The site on this bacterial M4 family metallopeptidase posed a mixed chemical problem. A polar cluster of histidines and glutamates, of the kind that holds the family's catalytic zinc, lay near both a leucine-rich patch and a run of acidic loop residues. One nanobody had to accommodate all three surfaces.

The target sequence was: FVALMPGIHCSCDNAFWNGEQMVFGDGDGEIFNRFTIAIDVVGHELTHGVTERTANLIYRGQSGALNESLSDVFGVLIKQYALRQTASEADWIIGAGLLMPDIKGVGLRSMQTPGTAYDDPALGKDPQSPTMAGYIDTQEDDGGVHYNSGIPNHAFYRAAVAIGGAAWEKTGRIWYRALIGGELAASADFATFAGLTVSVASADYGVGSSESKMVQQAWRDVGVLA

The starting nanobody was: QVQLQESGGGLVQAGGSLRLSCAASGRIFSDLAMGWFRQAPGKEREFVTAIAWSGGSTNYADSVKGRFTISRDNAKNTAYLQMNSLKPEDTAVYYCAGSLFPNPTLERVYLYWGQGTQVTVSS

The predicted pose of the binder on its target:
Amino acid sequence: FVALMPGIHCSCDNAFWNGEQMVFGDGDGEIFNRFTIAIDVVGHELTHGVTERTANLIYRGQSGALNESLSDVFGVLIKQYALRQTASEADWIIGAGLLMPDIKGVGLRSMQTPGTAYDDPALGKDPQSPTMAGYIDTQEDDGGVHYNSGIPNHAFYRAAVAIGGAAWEKTGRIWYRALIGGELAASADFATFAGLTVSVASADYGVGSSESKMVQQAWRDVGVLA
Amino acid sequence: QVQLQESGGGLVQAGGSLRLSCAASGRIFSDLAMGWFRQAPGKEREFVTAIAWSGGSTNYADSVKGRFTISRDNAKNTAYLQMNSLKPEDTAVYYCAGSLFPNPTLERVYLYWGQGTQVTVSS
């Protein structure tokens, strides 16, 4: 996270790339020792540690779906950073390469097209939706935390592509500052987080900046903001 | 590192019951679908049952439907396999496994594995 988010401080642990795999050390002993785990999946799990020590979003309902989405966002950004990809070059797939070739799927989740990551008899169909129109109101999955994370994931994707360049430099920075800045309540819903990201973009790039407008538009596109 | 640890295996007479537990270490448990696989002597490891990461959906192999029940307790980071009406054919090493996919039946999409626990059903 330190190299990914320069100038932003967190009391959480660091990760680095050694040329073949991510090397992780944290203070609670959650060191992943893997041959085949994708870097974005490891980044997803490390981000749960960051969230727990900062906003500590409640793992249920919309706040839980935000918790899941933040882990996917920073997981995919760690992958893009390691591969030196721009937002337009990236595949936006969490867990690309985890599936064997005979499985009908591209990964665990798609931020670009939520709901399309897999559809195979062994796995079932990806349940996610890109917008509030497909929001799943359920008691399953801790109130849909893995189902509905597609909505804020898609908002991040749209903002990152609209702003352009490397997604971690501006869009990722906005999301990270929203997460760790001390203003995000543990019970926050999608609309609350959306408003905070627009506010952070405005603070960082100016009221009325193209960055703040693109973040706001991304949340409108997914039906979270009006 | 995620570690899965099975318990509850043993010797039981045919027609009897046994309950297996799988305790997970680490914070990832709520992101995992939990599965049970088994390997009888001289045979390939086979799927027995799986439960989705939040407990809402289950899959069962045909050979155990109606006899085995999978459950999970996310507060305790533990999955359970209740085995009823046991048959000698159920004799195997039973493995707990975890997958990042919602409810897979395919062994090769399970990333985390326990060391196994022996279940022996005597006639």

Numbering runs sequentially along each chain, not by an antibody scheme. Every structure and binding outcome described here was computed, not measured.

In the starting model, CDR1 lay over the polar cluster, CDR2 reached the target's Asp141 and His146, and CDR3 covered the hydrophobic patch. Each round altered the parent sequence, meaning the best design up to that point.

The opening round changed binder Phe101 to Ser, and the variant behaved as a compromised binder in the prediction. The CDR3 phenylalanine had nestled among target Leu99, Gly107, Leu108, Tyr118 and Leu123. With serine, no reliable pose emerged, probably because a small hydroxyl side chain could not fill that greasy pocket.

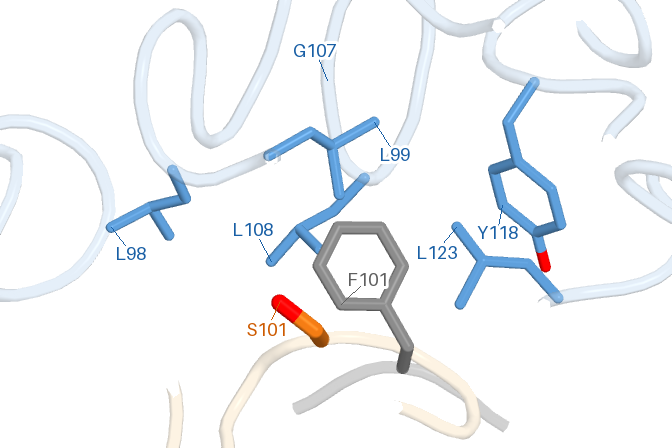
Phe101 to Ser is shown among target Leu99, Leu108, Tyr118 and Leu123, with the old side chain gray, the new one orange and target residues blue. In every panel, a dashed line is a polar contact in that particular model; a bond that most other predictions lack is treated as absent in the text.

Next came Ile28 to Thr in CDR1, which tied with the parent sequence on predicted affinity. Both side chains rested against target Glu45, suggesting that a similarly branched residue could serve there. Binder Trp53 lost its contact with target Asp141 at no evident cost. The change was not kept.

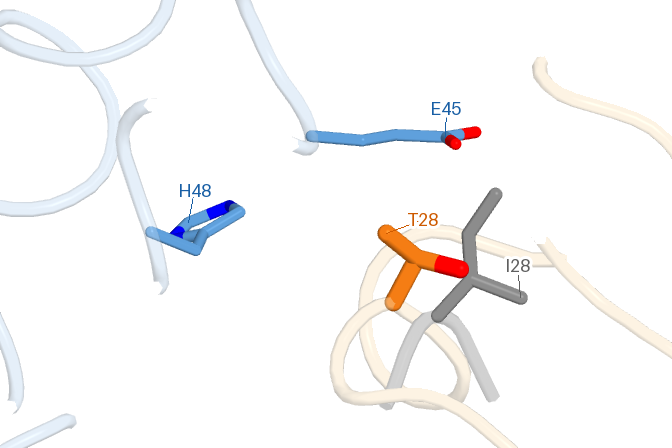
Ile28 to Thr is shown beside target Glu45 and His48.

With Ser30 to Lys, also in CDR1, the nanobody was predicted to perform better than the parent sequence. Serine had only grazed target Tyr59 and His146, whereas lysine lay against His48 and Tyr59. No salt bridge appeared, so the gain plausibly came from a longer chain covering those rings. Although binder Arg108 lost its packing on target Met100, Lys30 was carried forward.

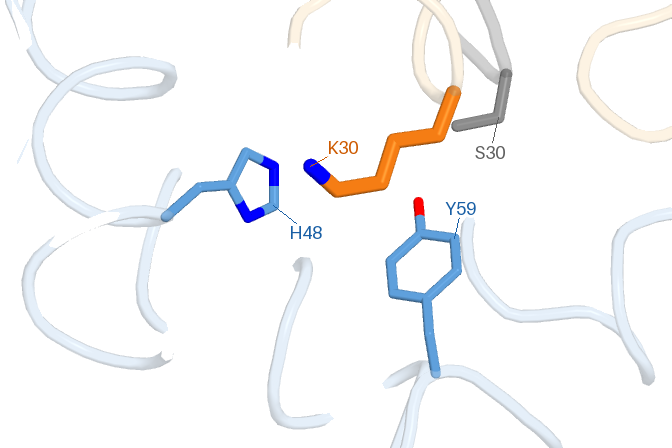
Ser30 to Lys is shown with target His48 and Tyr59.

After Phe101 to Lys, the binder was modelled as holding the target far more loosely than the parent sequence did. The ring's contacts in the leucine-lined pocket gave way to an uncertain pose. Burying a charge among those leucines would be expected to be costly.

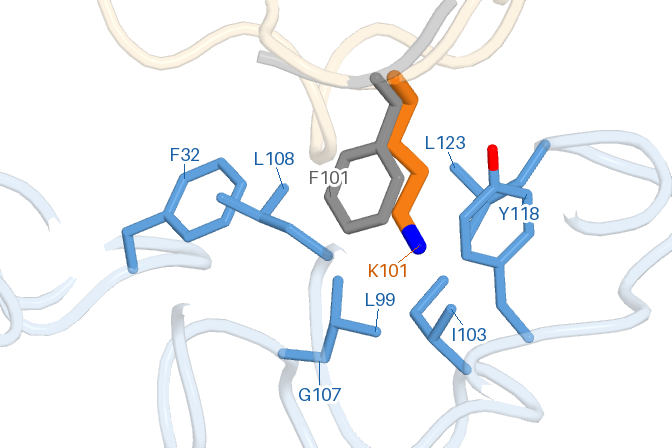
Phe101 to Lys, laid onto the earlier design's pose, is shown with target Leu99, Leu108, Tyr118 and Leu123.

The change of binder Leu100 to Ser hurt predicted binding severely. This CDR3 leucine had packed against target Leu108, and the serine variant could not be placed with confidence. The contact looked modest, but the leucine may also have helped seat the neighbouring Phe101.

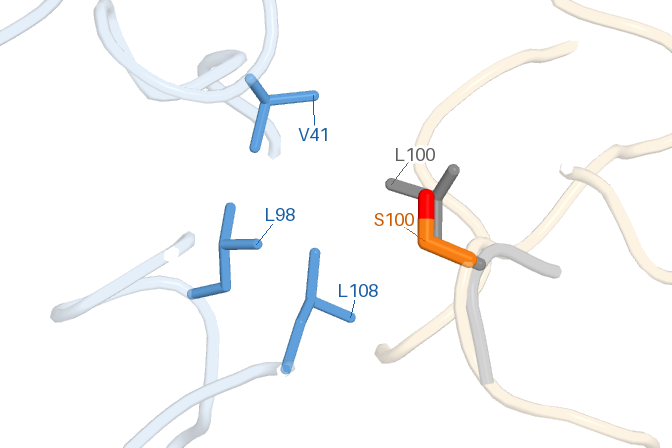
Leu100 to Ser is shown near target Val41, Leu98 and Leu108.

The following round paired Trp53 to Leu in CDR2 with Pro102 to Lys in CDR3, and yielded a weaker predicted binder. Tryptophan had covered target Asp141, His146 and Tyr147, while proline had leaned on Tyr118. The variant had no dependable pose. Lost aromatic surface or an altered loop could have been responsible, and the round did not separate them.

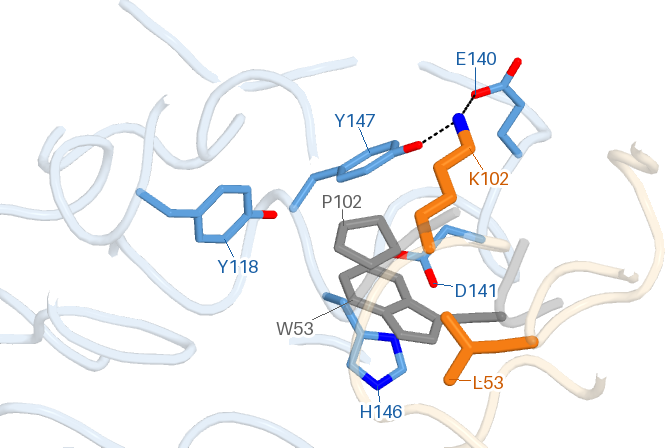
Trp53 to Leu and Pro102 to Lys are shown with target Tyr118, Asp141, His146 and Tyr147.

Against the parent sequence, Ser54 to Arg in CDR2 won on computed affinity. Serine had hydrogen-bonded to the backbone of target Asp141 and Asp142. Arginine instead packed along both residues and Tyr59, and formed a salt bridge with Asp142. A long, positive side chain apparently suited this acidic loop, even though binder Trp53 no longer touched Asp141. Arg54 was retained.

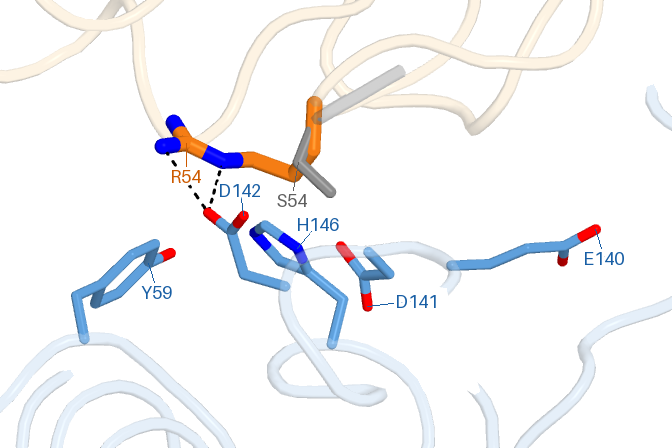
Ser54 to Arg is shown with target Tyr59, Asp141 and Asp142.

A variant combining Asp31 to Gly in CDR1 with Val109 to Ile in CDR3 was predicted to perform far worse than the parent sequence. Aspartate had hydrogen-bonded to target His44, His48, Tyr59 and His146, despite the nearby negative charges of Glu45 and Glu68. Valine had packed on target Leu123. The new pose was unresolved, and although the lost hydrogen bonds were the obvious suspect, this round alone could not assign the blame.

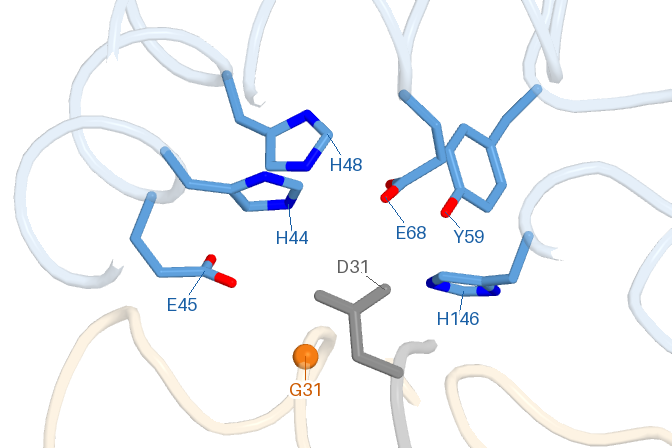
Asp31 to Gly is shown amid target His44, Glu45, His48, Tyr59, Glu68 and His146.

After Tyr112 to Met in CDR3, the modelled binder held on about as tightly as the parent sequence. Tyrosine had merely brushed target Val41, and methionine made no lasting contact, so there seemed little to lose. Tyr112 stayed.

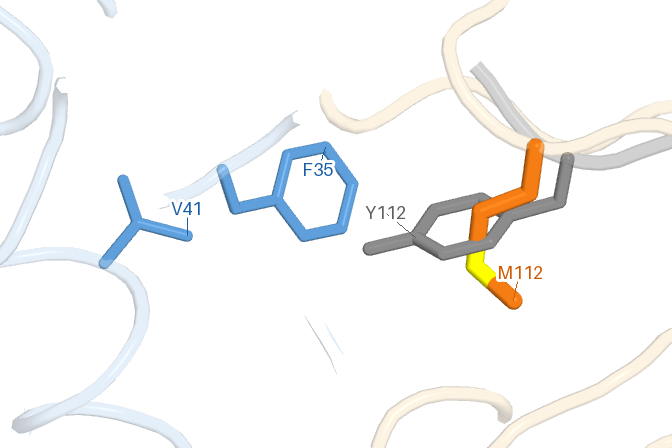
Tyr112 to Met is shown near target Phe35 and Val41.

Changing binder Phe101 to Gln did heavy damage to predicted binding. The packing against target Leu99, Leu108, Tyr118 and their neighbours was replaced by no trustworthy arrangement. Glutamine is uncharged and longer than serine, so the common failing at this position seemed to be a polar side chain in place of a broad hydrophobic ring.

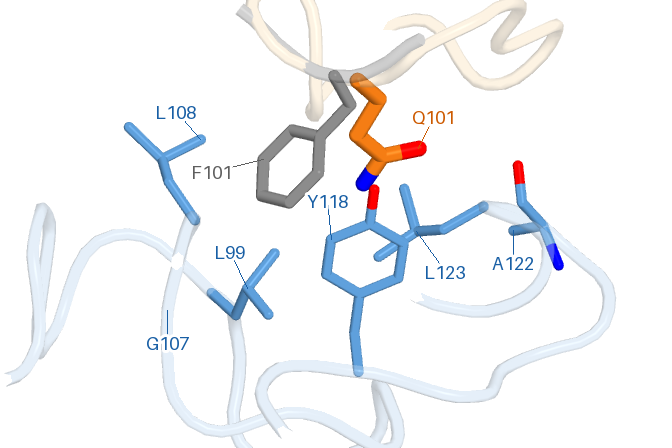
Phe101 to Gln, laid onto the earlier design's pose, is shown with target Leu99, Leu108, Tyr118 and Leu123.

With Tyr112 to Ala, the nanobody behaved in the prediction as a binder equivalent to the parent sequence. The faint touch on target Val41 disappeared and the pose shifted. As with methionine, the result suggested a position at the margin of the interface, and the change was set aside.

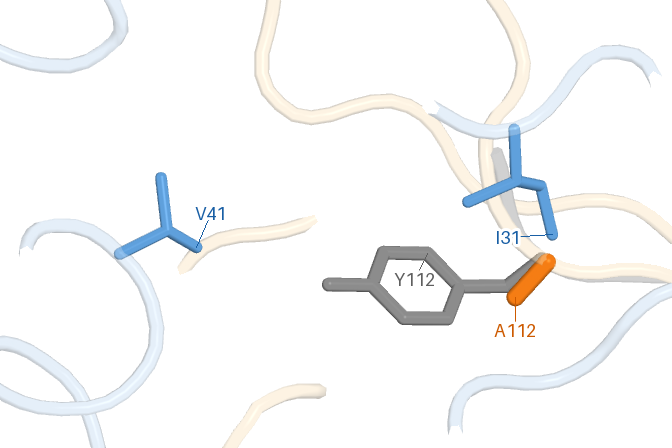
Tyr112 to Ala is shown near target Ile31 and Val41.

The pairing of Lys30 to Leu in CDR1 with Pro104 to Lys in CDR3 lost to the parent sequence on predicted affinity. Leucine gave up Lys30's packing on target His48 and Tyr59 and only skimmed His146. Pro104 had lightly touched target Ala122 and Leu123, where its replacement found no steady partner. Binder Arg27, Trp53 and Arg54 also lost contact with target Gly49, Tyr147 and Asp141, respectively. The pattern fitted a need for reach at position 30, but removing the proline could also have unsettled CDR3.

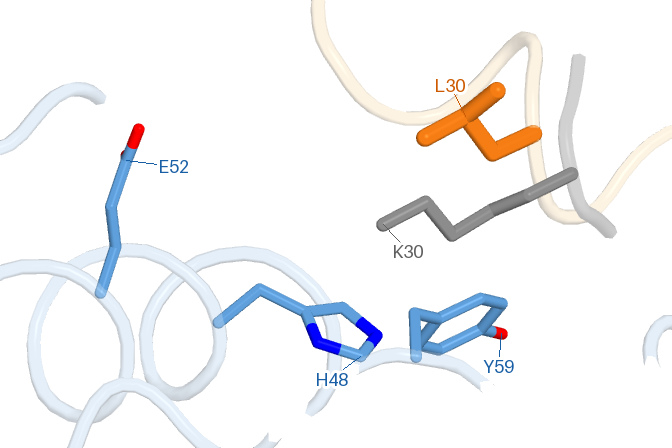
Lys30 to Leu is shown with target His48, Glu52 and Tyr59.

Arg27 to Asn in CDR1, together with Phe101 to Trp in CDR3, was computed to perform better against the target than the parent sequence. Asparagine kept the contact with target His48 but surrendered arginine's packing on Gly49 and salt bridge to Glu52. Tryptophan preserved the phenylalanine's contacts, extended them to target Leu98, and hydrogen-bonded to the backbone of Gly107. Binder Leu106 also gained packing on target Ile103. The indole, larger and carrying a hydrogen-bond donor, offered a plausible explanation, but neither change was tested alone. Both entered the parent sequence.

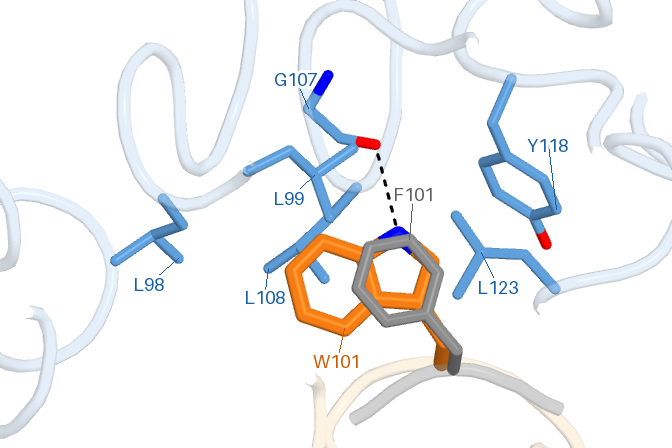
Phe101 to Trp is shown with target Leu98, Leu99, Gly107, Leu108, Tyr118 and Leu123.

After Ile28 to Val and Val109 to Ser, the binder was expected to hold the target more loosely than the parent sequence did. Valine at position 28 still packed on target Glu45, while serine at 109 kept only a trace of the contact with target Leu123. The earlier tolerance of threonine at 28 pointed toward the lost hydrophobic packing at 109, though this remained an inference.

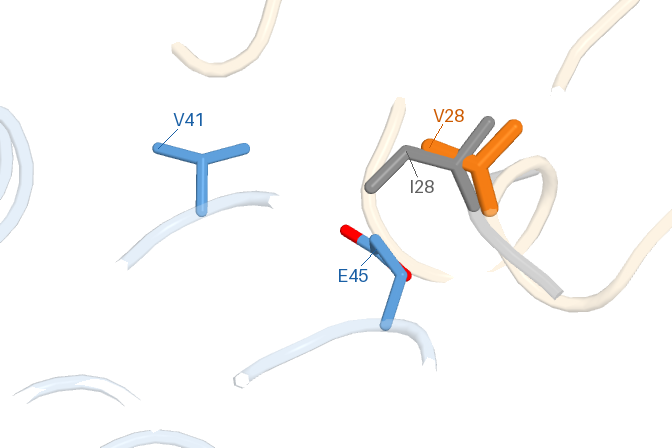
Ile28 to Val is shown with target Val41 and Glu45.

Asp31 to Gly, now on its own, hurt predicted binding badly. In this parent sequence the aspartate had packed on target His44 and hydrogen-bonded to His44, His48 and His146. Without it, the model settled on no convincing pose. Those bonds evidently outweighed any repulsion from target Glu68. Their loss could also have accounted for the earlier paired result, leaving the effect of Val109 to Ile unknown.

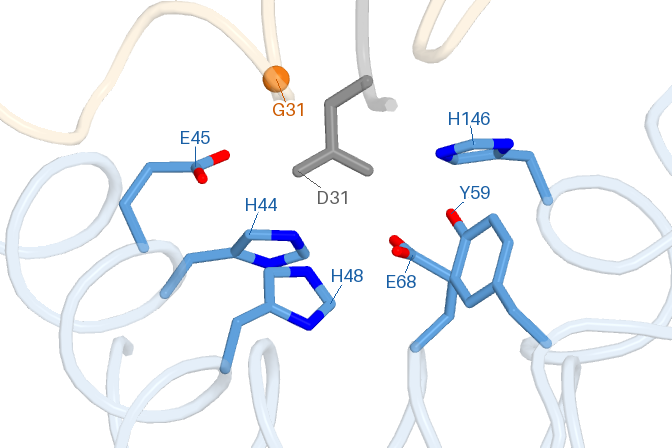
Asp31 to Gly is shown with target His44, His48, Glu68 and His146.

The Pro102 to Arg variant behaved as an improved binder in the prediction. Proline's packing on target Tyr118 was exchanged for a salt bridge to Glu140, along with a hydrogen bond and packing against Tyr147. Arginine appeared to link CDR3 to the acidic region. Proline was therefore replaceable, although the earlier lysine here, tested only alongside Trp53 to Leu, remained hard to judge. Arg102 was kept.

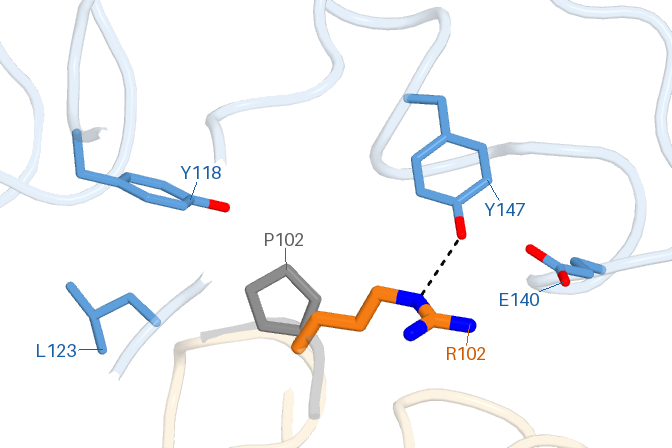
Pro102 to Arg is shown with target Tyr118, Glu140 and Tyr147.

That variant was the best design overall, with a confidently modelled interface and far better predicted binding than the start. It carried Arg27 to Asn, Ser30 to Lys, Ser54 to Arg, Phe101 to Trp and Pro102 to Arg.

Its sequence was: QVQLQESGGGLVQAGGSLRLSCAASGNIFKDLAMGWFRQAPGKEREFVTAIAWRGGSTNYADSVKGRFTISRDNAKNTAYLQMNSLKPEDTAVYYCAGSLWRNPTLERVYLYWGQGTQVTVSS

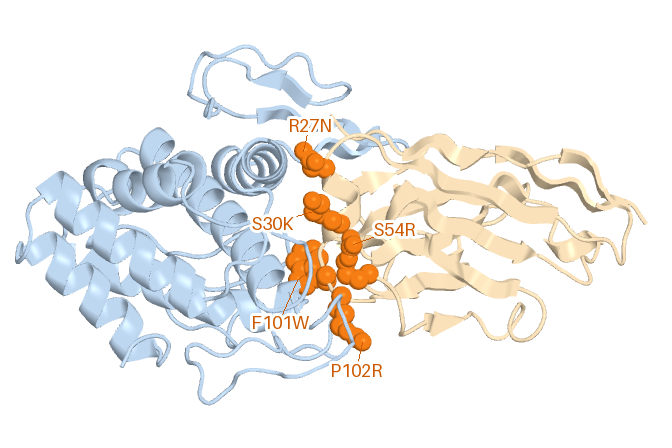
The final complex is shown with the target pale blue, the binder pale orange and the side chains that differ from the start as orange spheres.

Taken together, the predictions favored a binder anchored by Asp31 among the target's histidines and by Leu100 and a large aromatic residue at 101 on the leucine-rich patch. Around those anchors they favored long, basic side chains: Lys30 across target His48 and Tyr59, Arg54 at target Asp142, and Arg102 at target Glu140 and Tyr147. Binder Trp53 and Val109 seemed worth preserving, on the weaker evidence of paired changes. Binder position 112 tolerated both replacements, position 28 accepted threonine, and the salt bridge from position 27 appeared dispensable alongside Trp101. The clearest things to avoid, by these predictions, were removing the carboxylate at 31 and putting small polar, amide or charged side chains into the hydrophobic patch served by positions 100 and 101.